User: The target is a DUF4183 domain-containing protein from Bacillus: MYISSTGQVGGLLNLSTLRIDLMNKTVETQVVNLLIFDTSVSPKATVFDETFNMPASSGTFRNFTPTIFPDQYEVVIRANTPNIVPFITGTAGVIGTLDANATFKSGDFFRWELPGAIVEL

The starting design is a 92-residue minibinder: GPSIEEILKIKSIYSKIVLKIFKKVKKENPNISPEEEEKVWKKIAEKALKEFLKVLKEEIGFTKKEAKELYKLIYEKPGLTFDEKLEIVLNQ

In silico complex, binder last:
């Protein structure tokens, strides 16, 4: 299992939405798990947990828009391949202004591998 | 003012309710597209907030006044953190 994480992110005021874009860079259908944690509590709390299939060479997205946005958060992508490419954009306020501090490109993620596989679907 | 432990407990309750309602919607609509999921997030968020305020009144001991004030701060003061909003409501 391959894990990509933003680590803990905080200090963002007026954040209203995270958009998580994913690209399956493989020639196979991949199962992907997307997790979002509220890290402002201890132990950290899961606030988003979805597993889905991504067809070969396809993109998808998810929005996370709670009424009370966590003061600190972590986004985690889990897959059976290192080749799920993430991109995160955060927007603030009613008009959805892009927040550069909530933008995460693929190179901004911490990555590691754990035993096991994502088998649920 | 409220203790750190009290604030953490209240915040954890909100996070658990958000996840619970999201999972219920996904279970009821397992083939919803990303575009459709985006449209229902407003409904999920409203349900989560309503249930959260209910739990605060019924289980945590918020008064009706405190729950109304918190609701007001959530929408009227987006620049305040959740901790700051709770401190304002509970530091009366």
């Amino acid at each position: 299992m391959y894990i990509s994480s933003t680590g803990q992110v905080g200090g963002l005021l007026n954040l209203s939405t995270l958009r998580i874009d994913l690209m399956n860079k493989t020639v196979e259908t991949q199962v992907v798990n997307l997790l979002i944690f509220d890290t402002s509590v201890s132990p950290k709390a899961t606030v988003f947990d979805e597993t889905f299939n991504m067809p070969a060479s396809s993109g998808t997205f998810r929005n996370f828009t709670p009424t009370i946005f966590p003061d600190q958060y972590e986004v985690v992508i889990r897959a059976n391949t290192p080749n799920i490419v993430p991109f995160i954009t955060g927007t603030a306020g009613v008009i959805g202004t892009l927040d550069a501090n909530a933008t995460f490109k693929s190179g901004d993620f911490f990555r590691w591998e754990l035993p096991g596989a994502i088998v649920e679907l | 003012g409220p203790s750190i432990e009290e604030i953490l407990k209240i915040k954890s309750i909100y996070s658990k309710i958000v996840l619970k309602i999201f999972k219920k919607v996904k279970k009821e609509n397992p083939n919803i597209s990303p575009e459709e999921e985006e449209k229902v997030w407003k409904k999920i968020a409203e349900k989560a907030l309503k249930e959260f305020l209910k739990v605060l009144k019924e289980e945590i001991g918020f008064t009706k006044k405190e729950a109304k004030e918190l609701y007001k701060l959530i929408y009227e003061k987006p620049g305040l953190t959740f901790d700051e909003k709770l401190e304002i409501v509970l530091n009366q």

Where do they meet?

Advisor: Binder helices 1 and 2 cover target strands carrying F48, E50 and F61 through F64. The adjoining target loop offers P66, I68 and D71, and helices 3 and 4 also reach it. All structures and binding effects here are predicted, not measured. Each candidate edits the template, the best binder so far.

User: Does P34->N make the binder less effective?

Advisor: No, it is predicted to be more effective, and becomes the template. Both side chains rest against target F61 from helix 2. Nearby, binder E37 replaces E35 against that ring, but the contacts offer no clear explanation.

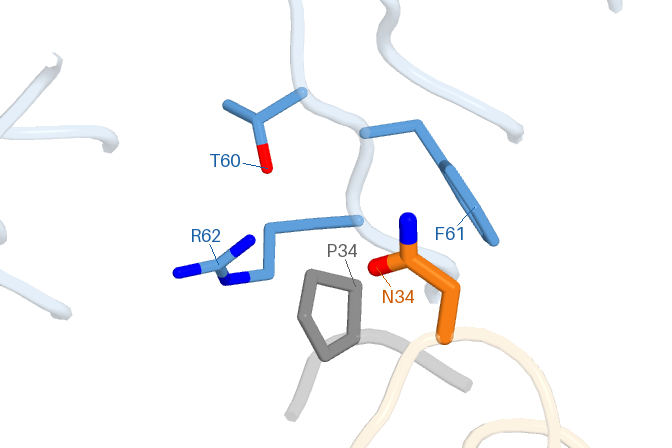
P34->N beside target T60, F61 and R62, with the old side chain gray, the new one orange and target residues blue. Dashes in these pictures mark polar contacts in a single prediction; only those that persist from model to model count as bonds in the text.

User: Does L8->W + N34->S + A45->Q outperform the template?

Advisor: No, it is predicted to underperform badly. W8 adds contact with target S42, S34 gains hydrogen bonds, and Q45 stays against target P66. However, binder Y14 loses its hydrogen bonds to the target loop, perhaps because glutamine crowds it.

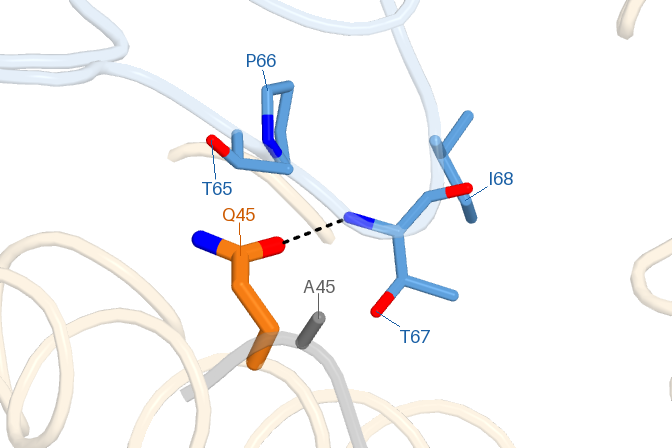
A45->Q beside target T65 through I68.

User: Is L19->H + F82->Y + D83->G affinity-enhancing, affinity-reducing or neutral?

Advisor: Strongly affinity-reducing in the prediction, with a different pose. In helix 1, L19 lies against target T46, V47 and F48, whereas histidine meets target A45 and the T46 backbone. Losing that hydrophobic patch may matter, though the helix 4 edits could contribute.

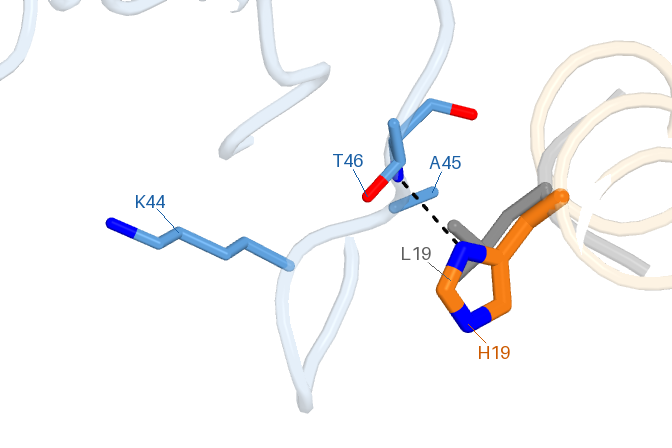
L19->H beside target K44, A45 and T46, with the old binder laid onto the new pose.

User: True or false: S12->I costs some binding.

Advisor: True, predicted binding falls. Serine and isoleucine both touch target V41 from helix 1, so the extra hydrophobic bulk finds no new partner. Why it does harm is unclear.

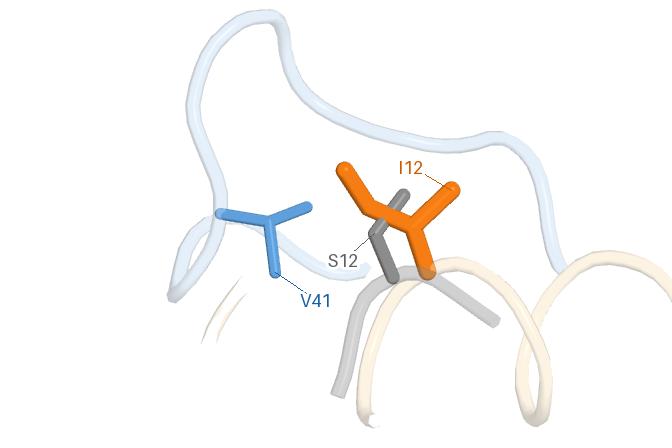
S12->I beside target V41.

User: Is binding preserved with K23->S + E46->D + P78->A?

Advisor: No, predicted binding drops sharply, with no reliable placement. Serine shortens the side chain that reaches target D49 and removes a complementary charge. Binder E46 and P78 only graze the target, but their edits cannot be excluded as causes.

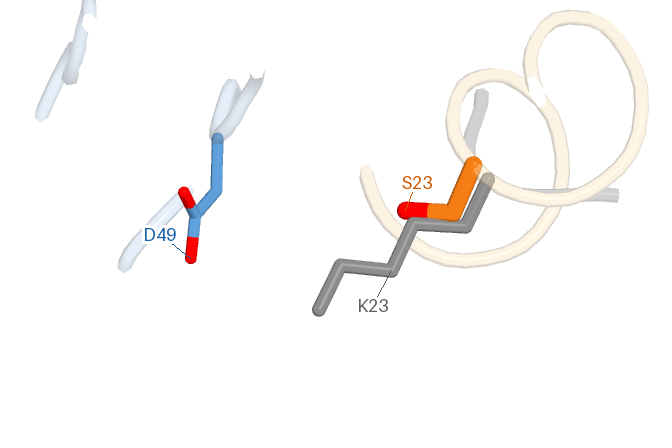
K23->S beside target D49.

User: Does A45->G render the binder less effective?

Advisor: Yes, far less effective, as modelled. Glycine keeps the backbone hydrogen bond to target T67 but loses alanine's contact with target P66. The missing methyl group plausibly leaves a gap beside helix 2.

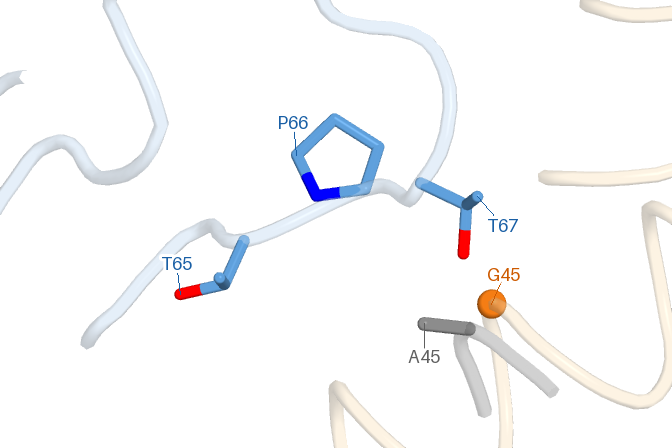
A45->G beside target T65, P66 and T67.

User: Does V18->L + N34->P + A45->G outperform the template?

Advisor: Yes, it is predicted to outperform, and all three edits carry forward. In helix 1, V18 only brushes target V47, while the longer leucine reaches both V47 and P66. It may cover the surface that G45 vacates, though no candidate isolates it. The restored P34 still meets target F61.

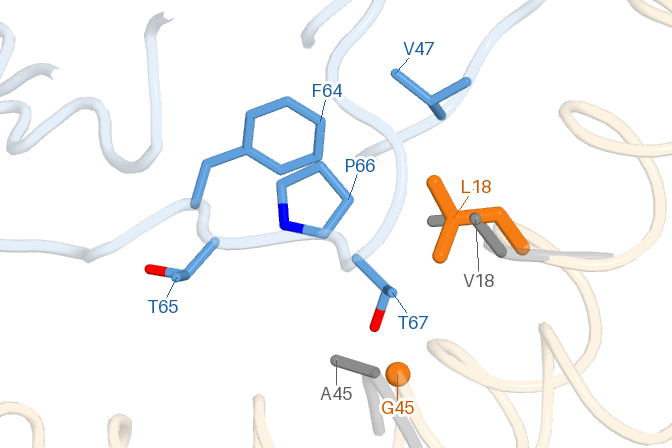
V18->L + A45->G beside target V47 and F64 through T67.

User: How would you classify L18->V + E37->Q + F82->L for affinity?

Advisor: Strongly affinity-reducing, by prediction. Valine gives up target P66 while binder position 45 remains glycine. Q37 still touches target R62 but loses the salt bridge, and L82 keeps target I68 but loses a backbone hydrogen bond to D71. Any of these could contribute.

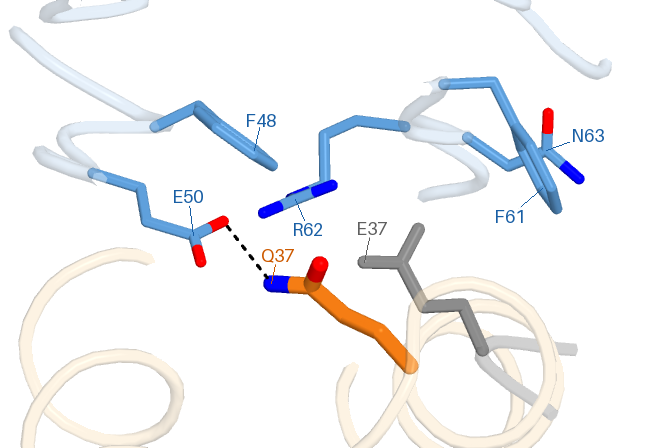
E37->Q beside target E50, R62 and N63.

User: True or false: L19->Q + E35->P + G79->A sacrifices binding.

Advisor: True, the predicted loss is large, and the pose is uncertain. Glutamine puts a polar group where leucine meets target V47 and F48, and proline may disturb helix 2. Binder G79 has little target contact to lose.

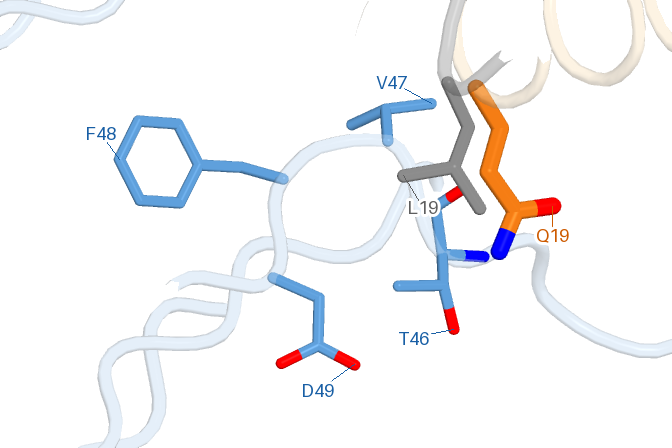
L19->Q beside target T46 through D49.

User: Does D83->S preserve binding?

Advisor: No, computed binding is reduced. Serine in helix 4 removes a like charge near target D71 and adds a hydrogen bond to it. Yet binder K11 loses target V41, and binder K23 its salt bridge to target D49, which may outweigh the local gain.

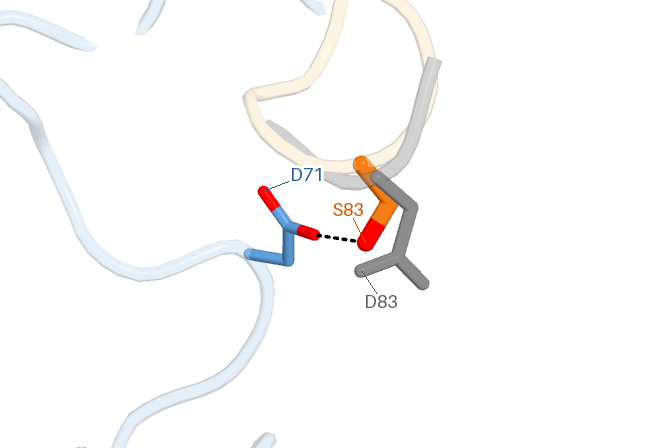
D83->S beside target D71.

User: Does K11->H + Y14->E + W41->V leave the binder less effective?

Advisor: Yes, much less in the prediction, which finds no dependable pose. In the template, W41 spans target F48 and N63 through P66, Y14 holds target I68, and K11 pairs with target D71. Removing two aromatics and a full positive charge probably undermines several attachments.

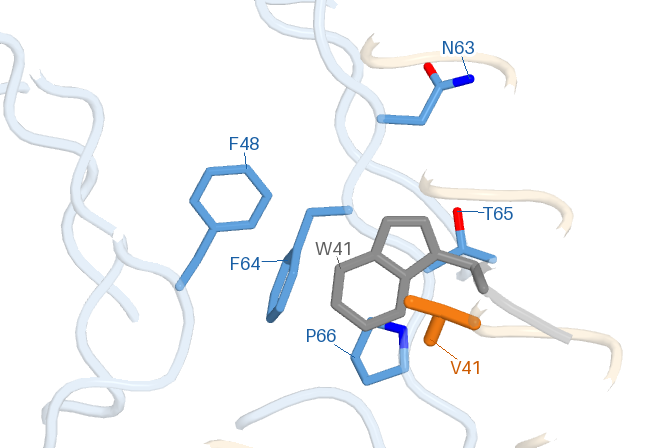
W41->V laid onto the template's pose, beside target F48 and N63 through P66.

User: Does E37->M bind better than the template?

Advisor: No, it is expected to bind far worse, and its placement is unresolved. The helix 2 glutamate pairs with target R62 and hydrogen-bonds to the N63 backbone. Methionine's side chain cannot replace those bonds, suggesting they matter in this template despite nearby target E50.

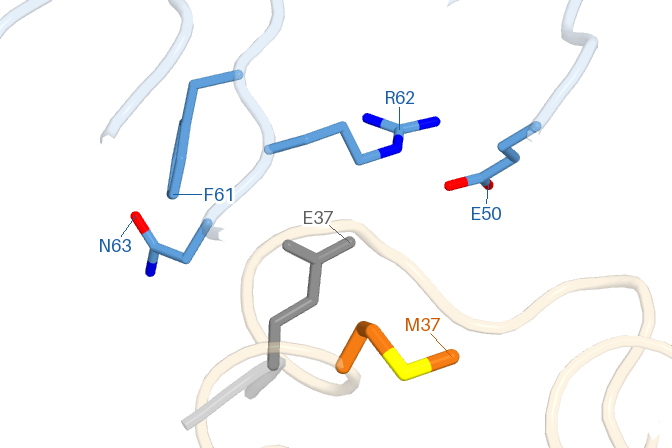
E37->M laid onto the template's pose, beside target E50, R62 and N63.

User: Does K11->R + F22->K + E37->D enhance affinity, reduce it or neither?

Advisor: It greatly reduces predicted affinity, leaving no trustworthy pose. Lysine replaces an aromatic ring lying against target F48. The other edits keep their charges but alter reach, possibly misaligning salt bridges to target D71 and R62.

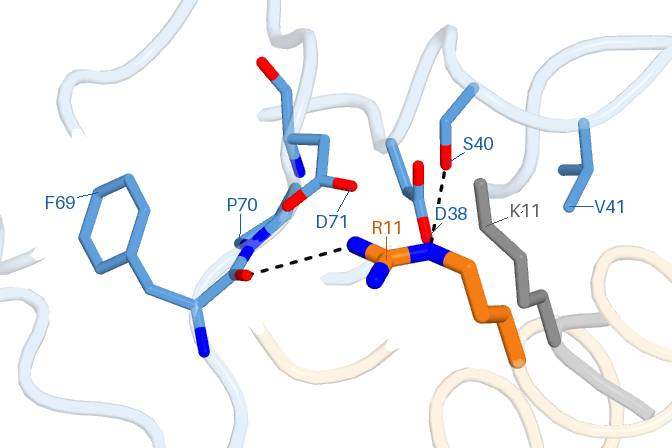
K11->R beside target S40, V41 and D71.

User: True or false: E35->F + W41->Q + T81->N loses binding.

Advisor: True, modelled binding falls steeply. Of tryptophan's broad footprint, Q41 retains only target T65, a plausible cause though not an isolated one. F35 finds no steady partner, while N81 adds target L13.

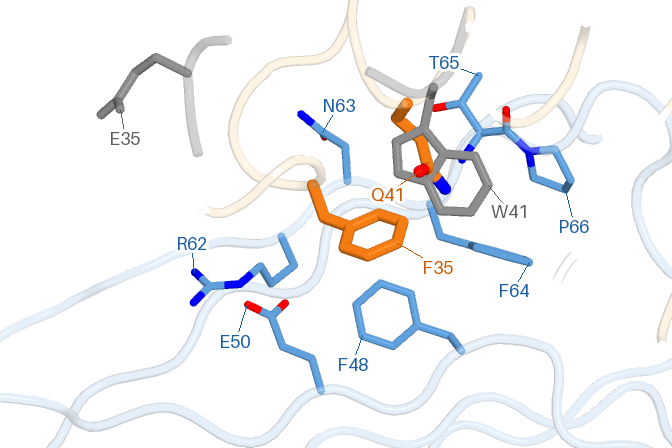
W41->Q + E35->F with target F48, E50 and R62 through P66.

User: Is binding maintained with K23->E + I74->G + P78->E?

Advisor: No, it is predicted to be much weaker, with no settled pose. E23 would face target D49 with a like charge, replacing a salt bridge. Glycine removes the helix 3 side chain touching target I68, and the proline against target N14 also goes.

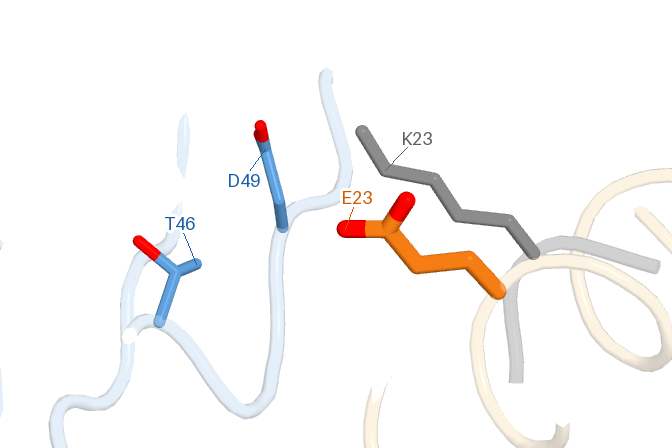
K23->E laid onto the template's pose, beside target T46 and D49.

User: Does E35->Q make binding less effective?

Advisor: Yes, according to the prediction. Glutamine touches target F61, where glutamate has no steady contact, and binder G79 gains a backbone hydrogen bond to target N14. These gains leave the decline unexplained.

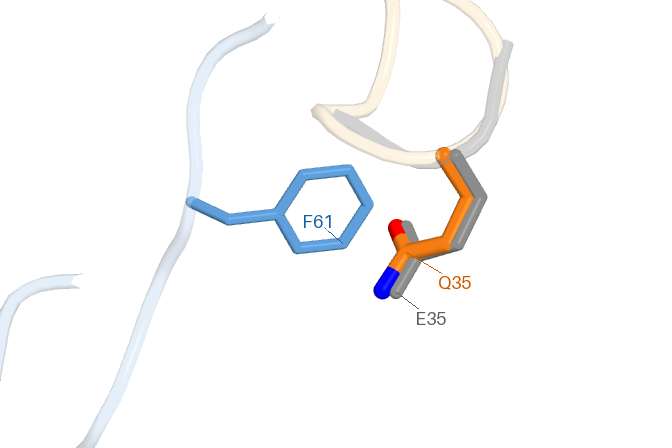
E35->Q beside target F61.

User: Does F22->L + F52->Q + L80->G outperform the template?

Advisor: No, it is predicted to fall far short and cannot be placed reliably. The binder loses aromatic rings against target F48 and I68, and glycine may loosen its own loop. Their separate effects are unknown.

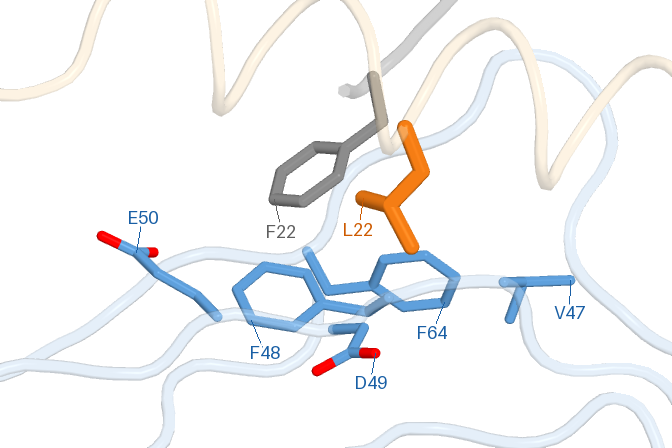
F22->L laid onto the template's pose, beside target V47 through E50 and F64.

User: Classify I7->L + E38->D + F82->L: enhancing, reducing or neutral?

Advisor: Affinity-enhancing in the prediction, so it becomes the template. Binder D38 hydrogen-bonds to target N63, where the longer glutamate has no steady contact. L82 keeps target I68, and position 7 stays off the interface. The gain belongs to the set, and comes despite binder K11 losing its salt bridge to target D71.

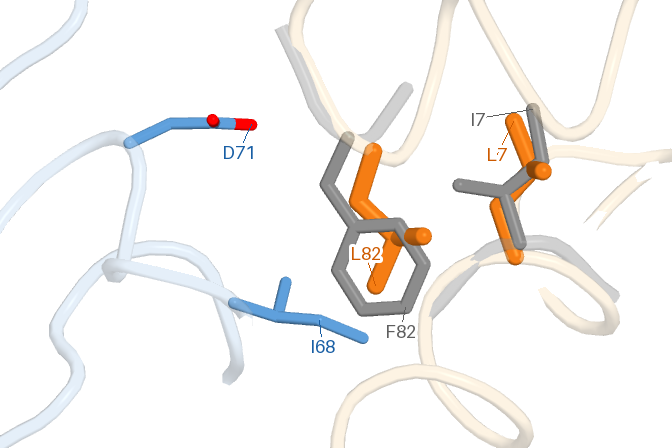
F82->L + I7->L, with target I68 and D71.

User: Which design is best overall?

Advisor: That last candidate, predicted to bind far better than the start. It carries I7->L + V18->L + E38->D + A45->G + F82->L: GPSIEELLKIKSIYSKILLKIFKKVKKENPNISPEEEDKVWKKIGEKALKEFLKVLKEEIGFTKKEAKELYKLIYEKPGLTLDEKLEIVLNQ

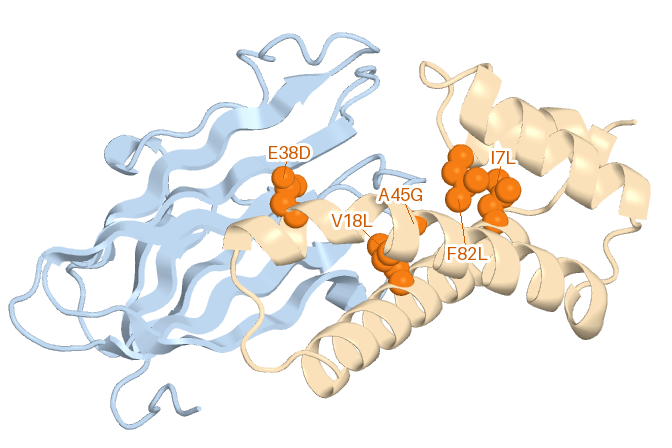
The final complex, with the target pale blue, the binder pale orange and side chains that differ from the start as orange spheres.

User: What does this target want from a binder?

Advisor: The predictions favor a hydrophobic center, with binder L18, L19, F22 and W41 covering target V47, F48, F64 and P66. Binder Y14, F52, I74 and a nonpolar residue at 82 surround target I68. Much of this evidence comes from combined edits. Covering target P66 appears important, as glycine at binder position 45 fares well only alongside L18.

Around that center, they favor binder lysines near target D49 and E50, a short hydrogen-bonding side chain at 38 facing target N63, and glutamate at 37, although its salt bridge is absent from the final design.

They disfavor polar replacements at binder positions 19 and 22, shrinking W41, and isoleucine at 12. An added contact at the rim, as with Q35 or S83, does not by itself mean better predicted binding.